Antibody Fv variants against a winged helix-turn helix domain-containing protein

The target is a winged helix-turn helix domain-containing protein from Chlamydiota.

Target sequence: MQLKANFLTRNQKDILKARHRHERDKRLCDRITSILLLDEGWTYPQVAHALLLDDDTIRRYYKTYLEDGKEALLHLNYTGKACRLNQSQLEQLKT

Starting Fv, numbered sequentially along each chain: VH: QITLKESGPTLVKPTQTLTLTCTFSGFSLSKIVVRVSWIRQPPGKALEWLASIAGDVPNEYNPSLKSRLTVTKDTSKNQVVLTMTNMDPVDTATYYCAREHADTLDYWGQGTLVTVSS VL: DIQMTQSPSSLSTSVGDRVTITCRASQDTYKDLAWYQQKPGKAPKLLIYDATKLQSGVASRFSGSGSGTDFTFTISSLQPEDVATYFCQQDIAEPYTFGQGTKLEIK

Predicted structure:
């Protein structure tokens, strides 16, 4: 089953790759990798198999990214427990 | 408010090239994963997706028709243009443009009926 | 290409009745399915996306369920303004493909 490919601009790919290089949380790296592989034309099952996740999880990451962008993807199902989000308060929201 | 409107000829002779323009407002193709899609509906038949065009990514075409289809855009005028070559009476249909947001066709133009006849 | 098959092809029922329309895909679509309403001479209107999510501004009597290959569209209590043809559409793979439609009428 072939999904749509080539939905990321060069700038969007560069941003995702840069975030992946600096990200240390495996879950967030998997989310970023999912989007990059789907852009290359991988199907939900192929990505799920490679990352040891289920197909519906990959679909959810894809739809979240398309609808609401990178930051929404990275905070999906977030309950406020991760210290990184609290540290994000400290640095990011400097306007 | 998001709107789209199709314009172009309503009668085309067999073998001629159809050119349709979609003029839209209320959104920009520069947003992440926002496309304009072309869809047609032959009288009394199912809808058929033709093509999608977005900002800085490649266009997508229905493989069964891709040799006959070209889409282009003019973002300064909020317009996209469909070109379909070698028209045939079986291509008689209402042609729609629609906004595609995250793979969903959420806003549609009113459509324009194109008749292909001698 | 993924074929989408709707059932029934037409349906006649009474105001206030529960209406159920089904859609079957020839391949697994996960939840990448939308439902549209089309009135005569008008463009389709999106009602349901991602199989179950109600589009903004759409009445809550409309709902969708299912995943994979089998999907159901429901009108909980039919209203006179719901007379239309209803279509499903998969958006998991290009080309996007549509069901043949179900024509809904009031007796």
């Amino acid at each position: 089953m072939q999904l749509k490919a080539n939905f990321l601009t060069r700038n969007q790919k560069d941003i995702l790759k840069a975030r992946h290089r600096h990200e240390r949380d495996k879950r967030l790296c998997d989310r970023i990798t999912s989007i990059l592989l789907l852009d290359e034309g991988w199907t939900y099952p192929q990505v799920a198999h490679a990352l040891l996740l289920d197909d519906d999880t990959i679909r959810r990451y894809y739809k979240t990214y398309l609808e609401d962008g990178k930051e929404a993807l990275l905070h999906l199902n977030y309950t406020g427990k991760a210290c990184r989000l609290n540290q994000s308060q400290l640095e990011q929201l400097k306007t | 408010q998001i709107t789209l409107k199709e314009s172009g000829p309503t009668l085309v002779k067999p073998t001629q090239t159809l050119t349709l323009t979609c003029t839209f407002s209320g959104f920009s193709l520069s947003k992440i994963v926002v496309r304009v899609s072309w869809i047609r509906q032959p009288p009394g038949k199912a809808l058929e997706w033709l093509a999608s065009i977005a900002g800085d990514v490649p266009n997508e075409y229905n493989p069964s028709l891709k040799s006959r289809l070209t889409v282009t855009k003019d973002t300064s005028k909020n317009q996209v243009v469909l070109t379909m070559t070698n028209m045939d009476p079986v291509d008689t249909a209402t042609y729609y443009c629609a906004r595609e947001h995250a793979d969903t066709l959420d806003y549609w133009g009113q459509g324009t009926l194109v008749t292909v006849s001698s | 290409d993924i074929q989408m098959t709707q059932s029934p092809s037409s349906l006649s029922t009474s105001v206030g009745d529960r209406v159920t329309i089904t859609c079957r895909a020839s391949q697994d679509t996960y939840k990448d399915l939308a439902w549209y309403q089309q009135k005569p001479g008008k463009a389709p209107k999106l009602l349901i996306y991602d199989a179950t999510k109600l589009q903004s501004g759409v009445a809550s009597r409309f709902s969708g369920s299912g995943s994979g290959t089998d999907f159901t569209f429901t009108i909980s209590s039919l209203q006179p303004e719901d007379v239309a043809t209803y279509f499903c559409q998969q958006d998991i793979a290009e080309p996007y493909t549509f069901g043949q439609g179900t024509k809904l009428e009031i007796k």

All structures and binding outcomes given here come from computation, not from experiment.

Trial 1. The starting design, the first baseline, receives heavy-chain E60Y and light-chain E94D. Heavy-chain E60 grazes target A5, and light-chain E94 rests against target K4. After these substitutions, the binder is predicted to gain affinity, and the variant becomes the baseline. The tyrosine lies against target K4 and hydrogen-bonds to the backbone of A5 and N6, while the aspartate forms a salt bridge with K4. Either could explain the gain, which comes despite lost packing on target Y44 and Y65.

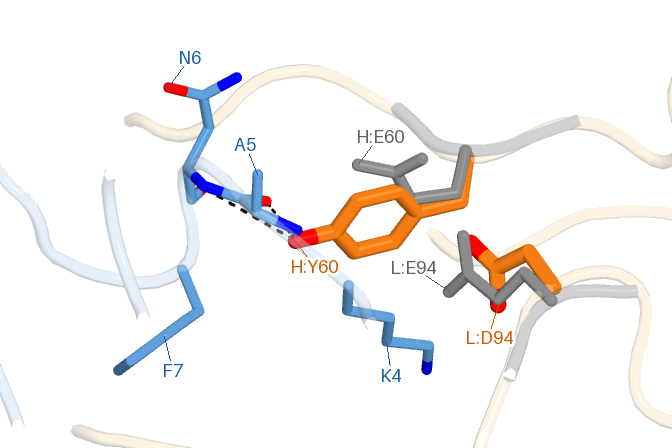
Heavy-chain E60Y and light-chain E94D near target K4, A5 and N6, with old side chains gray, new ones orange and target residues blue. In every panel, a dashed line is a polar contact in that particular model; the description keeps to bonds found in a majority of the models.

Trial 2. Heavy-chain A102M is paired with light-chain Y30D. The alanine contacts target L66 and E67; the tyrosine contacts target Y44 and hydrogen-bonds to D55. The pair sharply lowers predicted affinity and is dropped. No reliable complex is modelled. Possibly aspartate is repelled by target D55, or methionine lacks room.

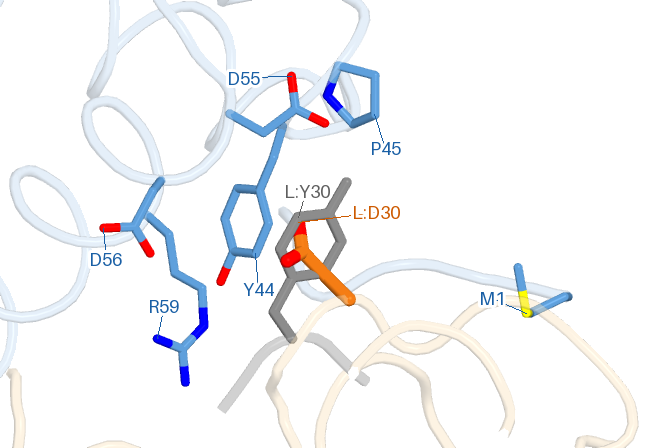
Light-chain Y30D near target Y44, D55 and D56.

Trial 3. Heavy-chain D103L and light-chain D94L replace two aspartates salt-bridged to target K4; the first also bonds to target K63 and Y62. The modelled interaction benefits, and both substitutions enter the baseline. Both leucines lie against target K4, heavy-chain L103 also reaches target Y62 and L66, and light-chain D50 picks up a salt bridge to target K63. Nonpolar side chains plausibly suit this patch, which includes the lysine's hydrocarbon stem, though neither substitution is tested alone.

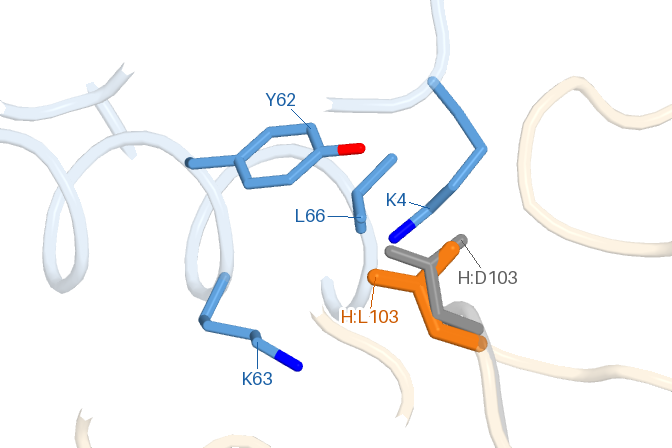
Heavy-chain D103L among target K4, Y62, K63 and L66.

Trial 4. Heavy-chain L103Y replaces the leucine touching target K4, Y62 and L66. It is expected to leave complex formation about the same, so leucine stays. Tyrosine keeps those contacts and hydrogen-bonds to target Y62, but losses elsewhere, including packing on target E67, may offset this.

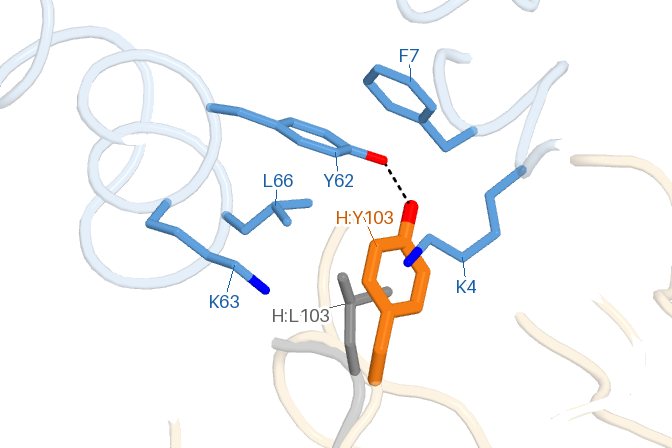
Heavy-chain L103Y with target K4, Y62 and L66.

Trial 5. Heavy-chain P58H changes a CDR-H2 proline that sits against target N6. Afterward, the binder shows a predicted loss in affinity, and proline is kept. Histidine still touches N6, while a backbone hydrogen bond between light-chain I92 and target K4 disappears. Proline's rigidity may help shape the loop.

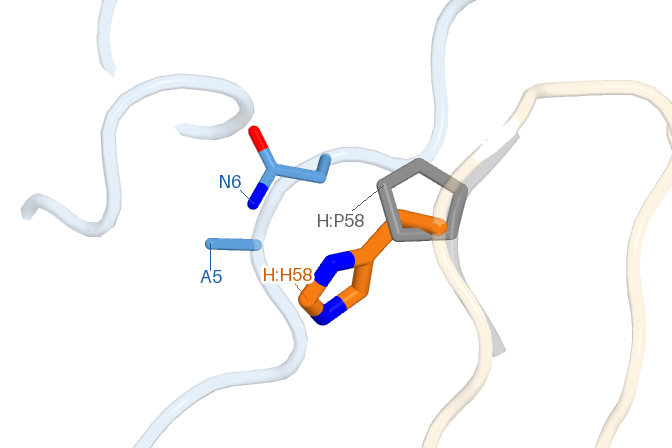
Heavy-chain P58H beside target A5 and N6.

Trial 6. Heavy-chain V33I accompanies light-chain D32W. The valine touches target L66; the aspartate forms salt bridges with target R59 and K63 and a hydrogen bond with Y44. Together they greatly lower computed affinity, and the baseline stands. The complex cannot be modelled with confidence. A bulky neutral ring replacing the partner of two cations is the likelier cause, although the substitutions are not separated.

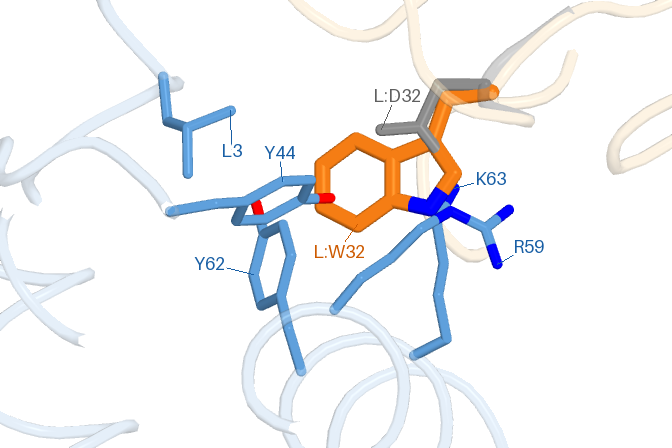
Light-chain D32W, laid onto the earlier design's pose, near target Y44, R59 and K63.

Trial 7. Light-chain D32E lengthens that same aspartate, and light-chain A93L enlarges a residue touching target M1. The predicted interaction suffers badly, and neither is kept. Glutamate retains the salt bridges and hydrogen bond, and leucine still meets M1. However, light-chain D91 loses its bridge to target K63, and heavy-chain L103 leaves target Y62. Extra bulk at either position may displace neighboring contacts.

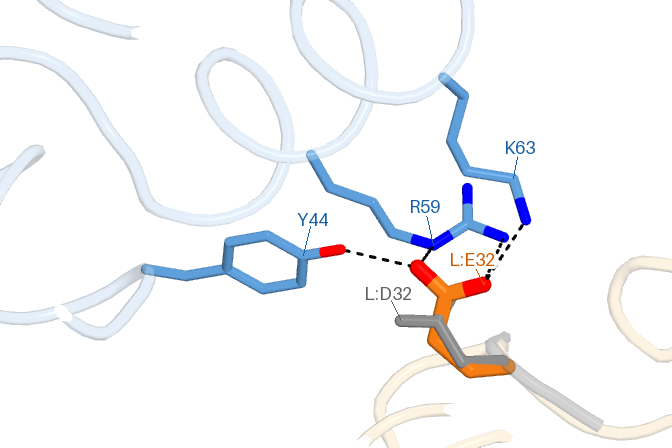
Light-chain D32E with target Y44, R59 and K63.

Trial 8. Heavy-chain H101Y alters a CDR-H3 residue in marginal contact with target L66 and E67. Complex formation is predicted to be essentially unaffected, and histidine remains. Tyrosine lies against target E67 and hydrogen-bonds to its backbone, contacts that apparently add little.

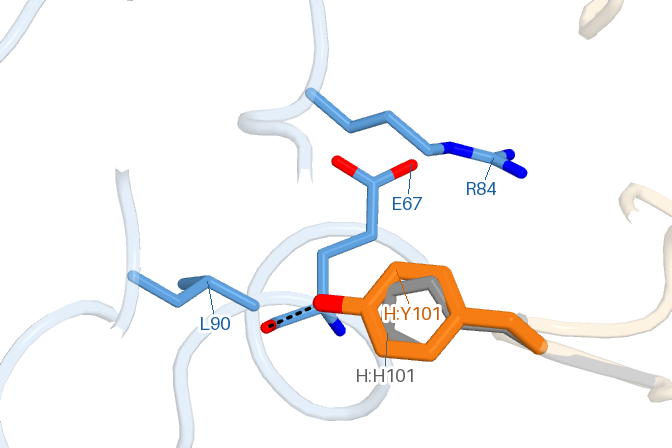
Heavy-chain H101Y near target E67, with the old binder laid onto the new pose.

Trial 9. Light-chain D32W is combined with light-chain I92E. The aspartate engages target Y44, R59 and K63; the isoleucine touches target Y44 and shares a backbone hydrogen bond with K4. After both substitutions, the binder shows a large computed loss in affinity, and the baseline holds. No dependable pose emerges. Tryptophan is again suspect, though a charge placed against target Y44 could also be costly.

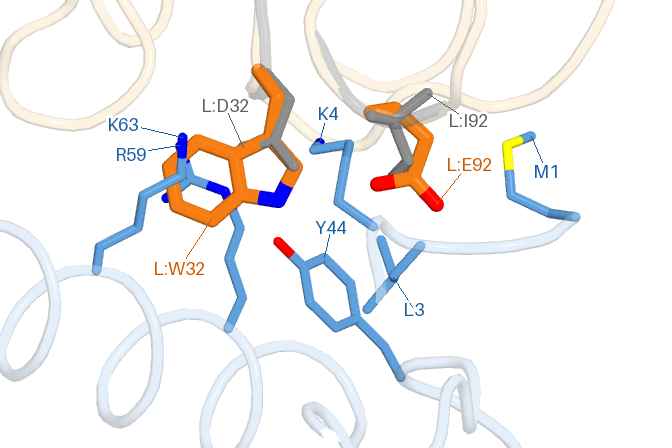
Light-chain D32W and I92E, laid onto the earlier design's pose, near target K4, Y44, R59 and K63.

Trial 10. Light-chain Y30I replaces the CDR-L1 tyrosine that covers target Y44 and D55 and hydrogen-bonds to the latter. This lowers predicted affinity, so tyrosine stays. Isoleucine touches both residues but makes no hydrogen bond. Its short, branched side chain probably cannot compensate for the missing ring and hydroxyl.

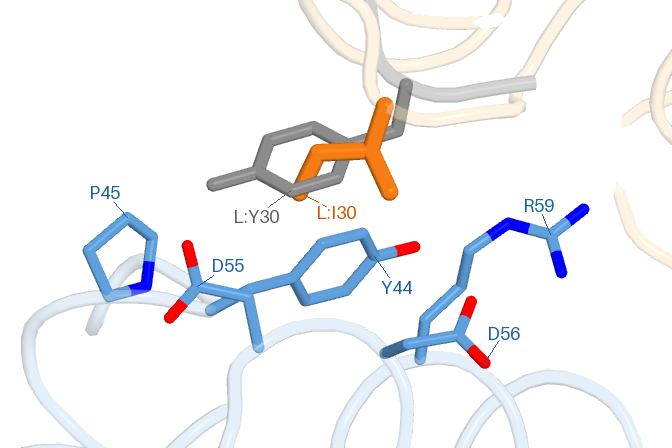
Light-chain Y30I beside target Y44 and D55.

Trial 11. Heavy-chain V33G removes a CDR-H1 side chain resting on target L66. The modelled interaction benefits, and this variant becomes the baseline. Glycine only brushes L66, so the contacts do not explain the gain. Less crowding or a freer backbone may help the loop settle.

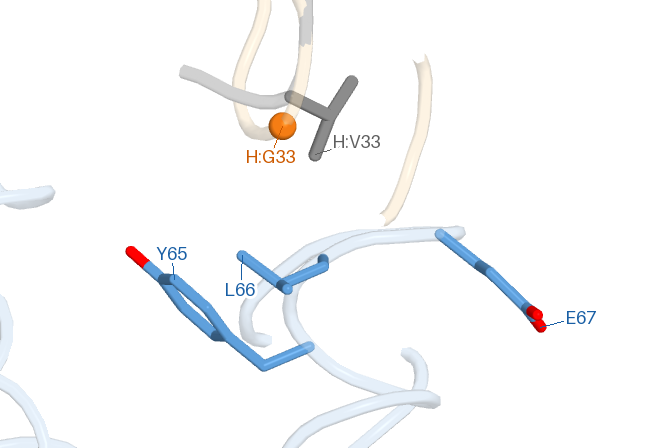
Heavy-chain V33G near target Y65, L66 and E67.

Trial 12. Heavy-chain P58T and light-chain L94F replace residues touching target N6 and K4, respectively. The pair is expected to disfavor complex formation and is set aside. Threonine hardly reaches N6, while phenylalanine keeps K4 and adds packing and a backbone hydrogen bond with target Q2. Losing proline may outweigh these additions, consistent with trial 5, but phenylalanine could share the blame.

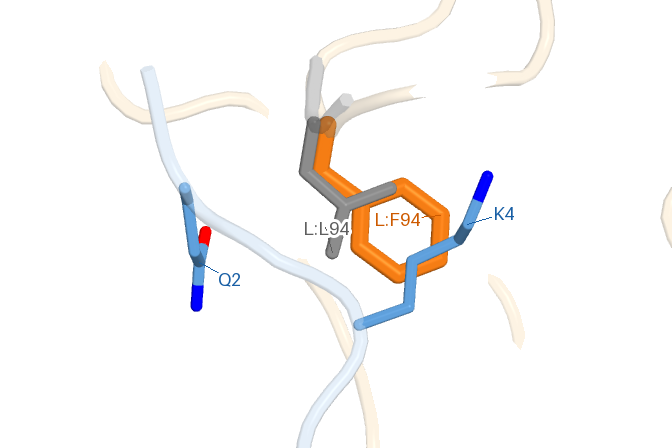
Light-chain L94F with target Q2 and K4.

Trial 13. Heavy-chain Y60I and light-chain Y30M replace two tyrosines, the first contacting target K4 and A5, the second target Y44 and D55. Afterward, predicted affinity is roughly level with the baseline, which is retained. Isoleucine makes no stable contact, whereas methionine spans target Y44, D55, D56 and R59; light-chain D32 loses its hydrogen bond to target Y44. Both substitutions may be tolerated, or their effects may cancel.

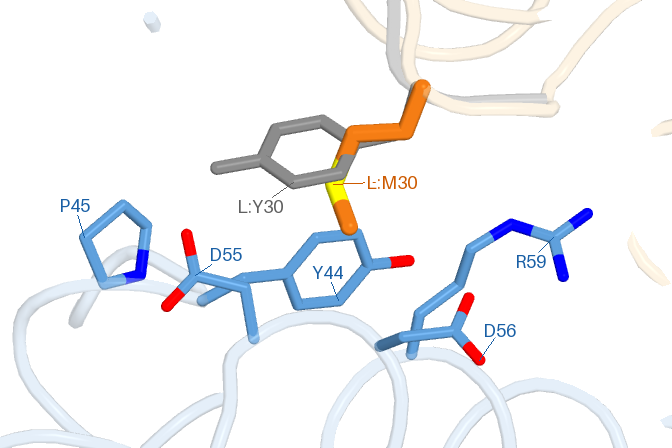
Light-chain Y30M among target Y44, D55, D56 and R59.

Trial 14. Heavy-chain V57I is tried with light-chain Y30M. The valine lies along target F7, L8 and T9, and the tyrosine against target Y44 and D55. The combination lowers computed affinity and is not kept. Isoleucine retains valine's partners, and methionine touches target Y44, D55 and R59 without a hydrogen bond. The added methyl group may fit poorly, or methionine may carry an uncompensated cost here.

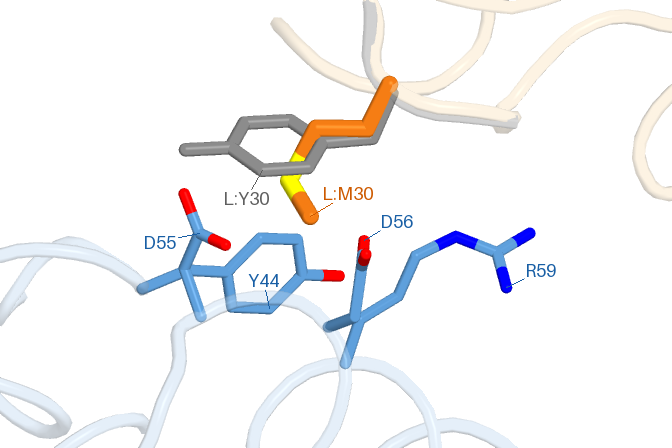
Light-chain Y30M near target Y44, D55 and R59, with the old binder laid onto the new pose.

Trial 15. Heavy-chain D56N neutralizes a CDR-H2 residue that skims target T9. The predicted interaction is essentially unaffected, and aspartate stays. Asparagine is similarly peripheral, suggesting that charge matters little here.

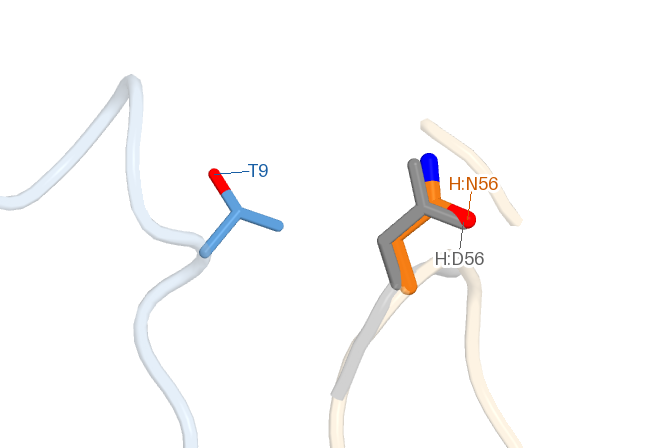
Heavy-chain D56N beside target T9.

Trial 16. Heavy-chain I32S replaces a contact with target Y65, and light-chain D32V replaces the acid engaging target Y44, R59 and K63. The pair is predicted to strongly disfavor complex formation and is discarded. Serine merely grazes target Q12 and L66. Valine touches target R59 without the aspartate's polar bonds, and light-chain Y30 loses its hydrogen bond to target D55. The missing carboxylate is the probable cause, though serine may contribute.

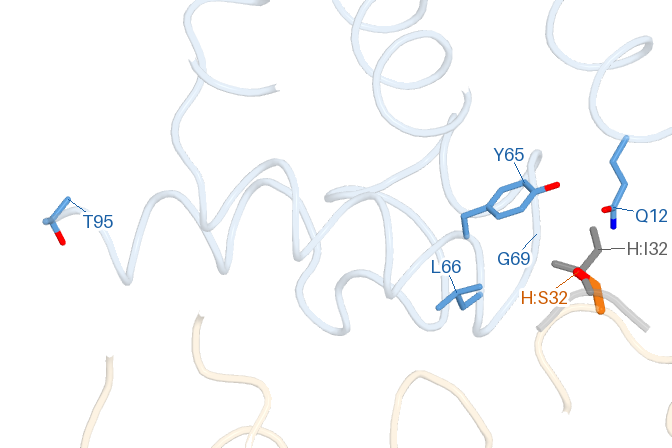
Heavy-chain I32S near target Q12, Y65 and L66.

Trial 17. Heavy-chain S30N and I32L alter CDR-H1, where the serine has no lasting target contact and the isoleucine meets target Y65. After these substitutions, computed affinity is about equal to that of the baseline, which stands. Asparagine stays uninvolved and leucine preserves the Y65 contact, probably enough for parity, although heavy-chain H101 loses a hydrogen bond to the backbone of target E67.

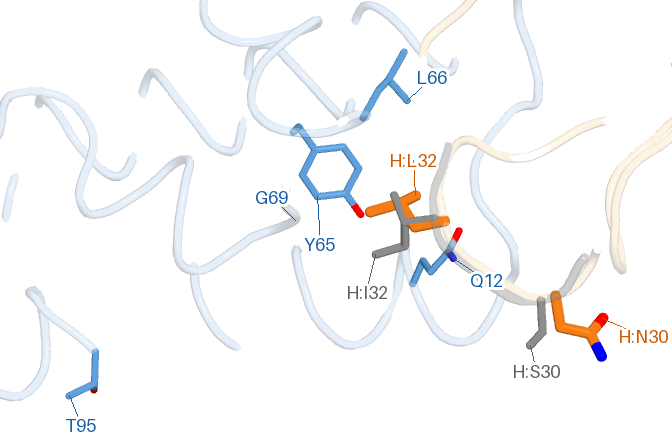
Heavy-chain I32L and S30N with target Q12, Y65 and L66.

The best design overall is the trial 11 variant, which is predicted to bind far better than the starting design. Relative to the start, it carries heavy-chain V33G, E60Y and D103L and light-chain E94L.

Final Fv: VH: QITLKESGPTLVKPTQTLTLTCTFSGFSLSKIGVRVSWIRQPPGKALEWLASIAGDVPNYYNPSLKSRLTVTKDTSKNQVVLTMTNMDPVDTATYYCAREHALTLDYWGQGTLVTVSS VL: DIQMTQSPSSLSTSVGDRVTITCRASQDTYKDLAWYQQKPGKAPKLLIYDATKLQSGVASRFSGSGSGTDFTFTISSLQPEDVATYFCQQDIALPYTFGQGTKLEIK

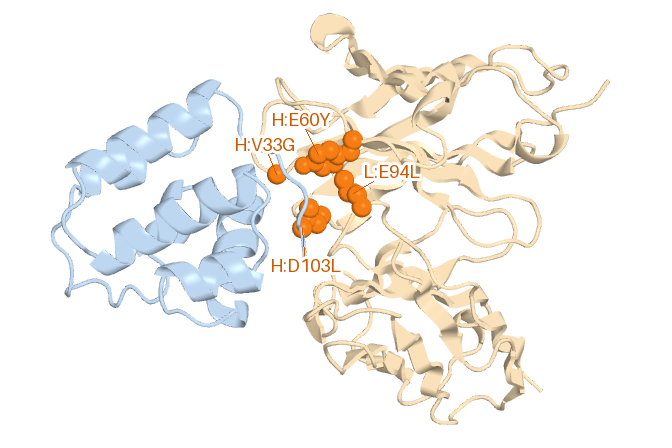
The whole final complex, with the target pale blue, the binder pale orange and side chains that differ from the start as orange spheres.

The predictions favor acidic side chains facing target R59 and K63, supplied in the confidently modelled final interface by light-chain D32, D50 and D91. Every variant replacing light-chain D32 fares far worse, even with glutamate, although each also carries a second substitution. Nearby, light-chain Y30 and I92 cover target Y44, and tyrosine is preferred to isoleucine at position 30.

Around target K4, Y62 and L66, the predictions favor nonpolar packing: leucines at heavy-chain 103 and light-chain 94 together outperform aspartates, and tyrosine serves about equally at 103. Heavy-chain V57, P58 and Y60 follow the target loop from K4 to T9, though Y60 is replaceable in one combination. Heavy-chain position 32 accepts isoleucine or leucine against target Y65, and position 33 does better with glycine than valine.

The predictions argue against replacing light-chain D32 or heavy-chain P58 and, less certainly, against an acid beside target D55 or more bulk at heavy-chain 57 or 102. An added hydrogen bond, as with tyrosine at heavy-chain 101 or 103, does not by itself ensure higher predicted affinity.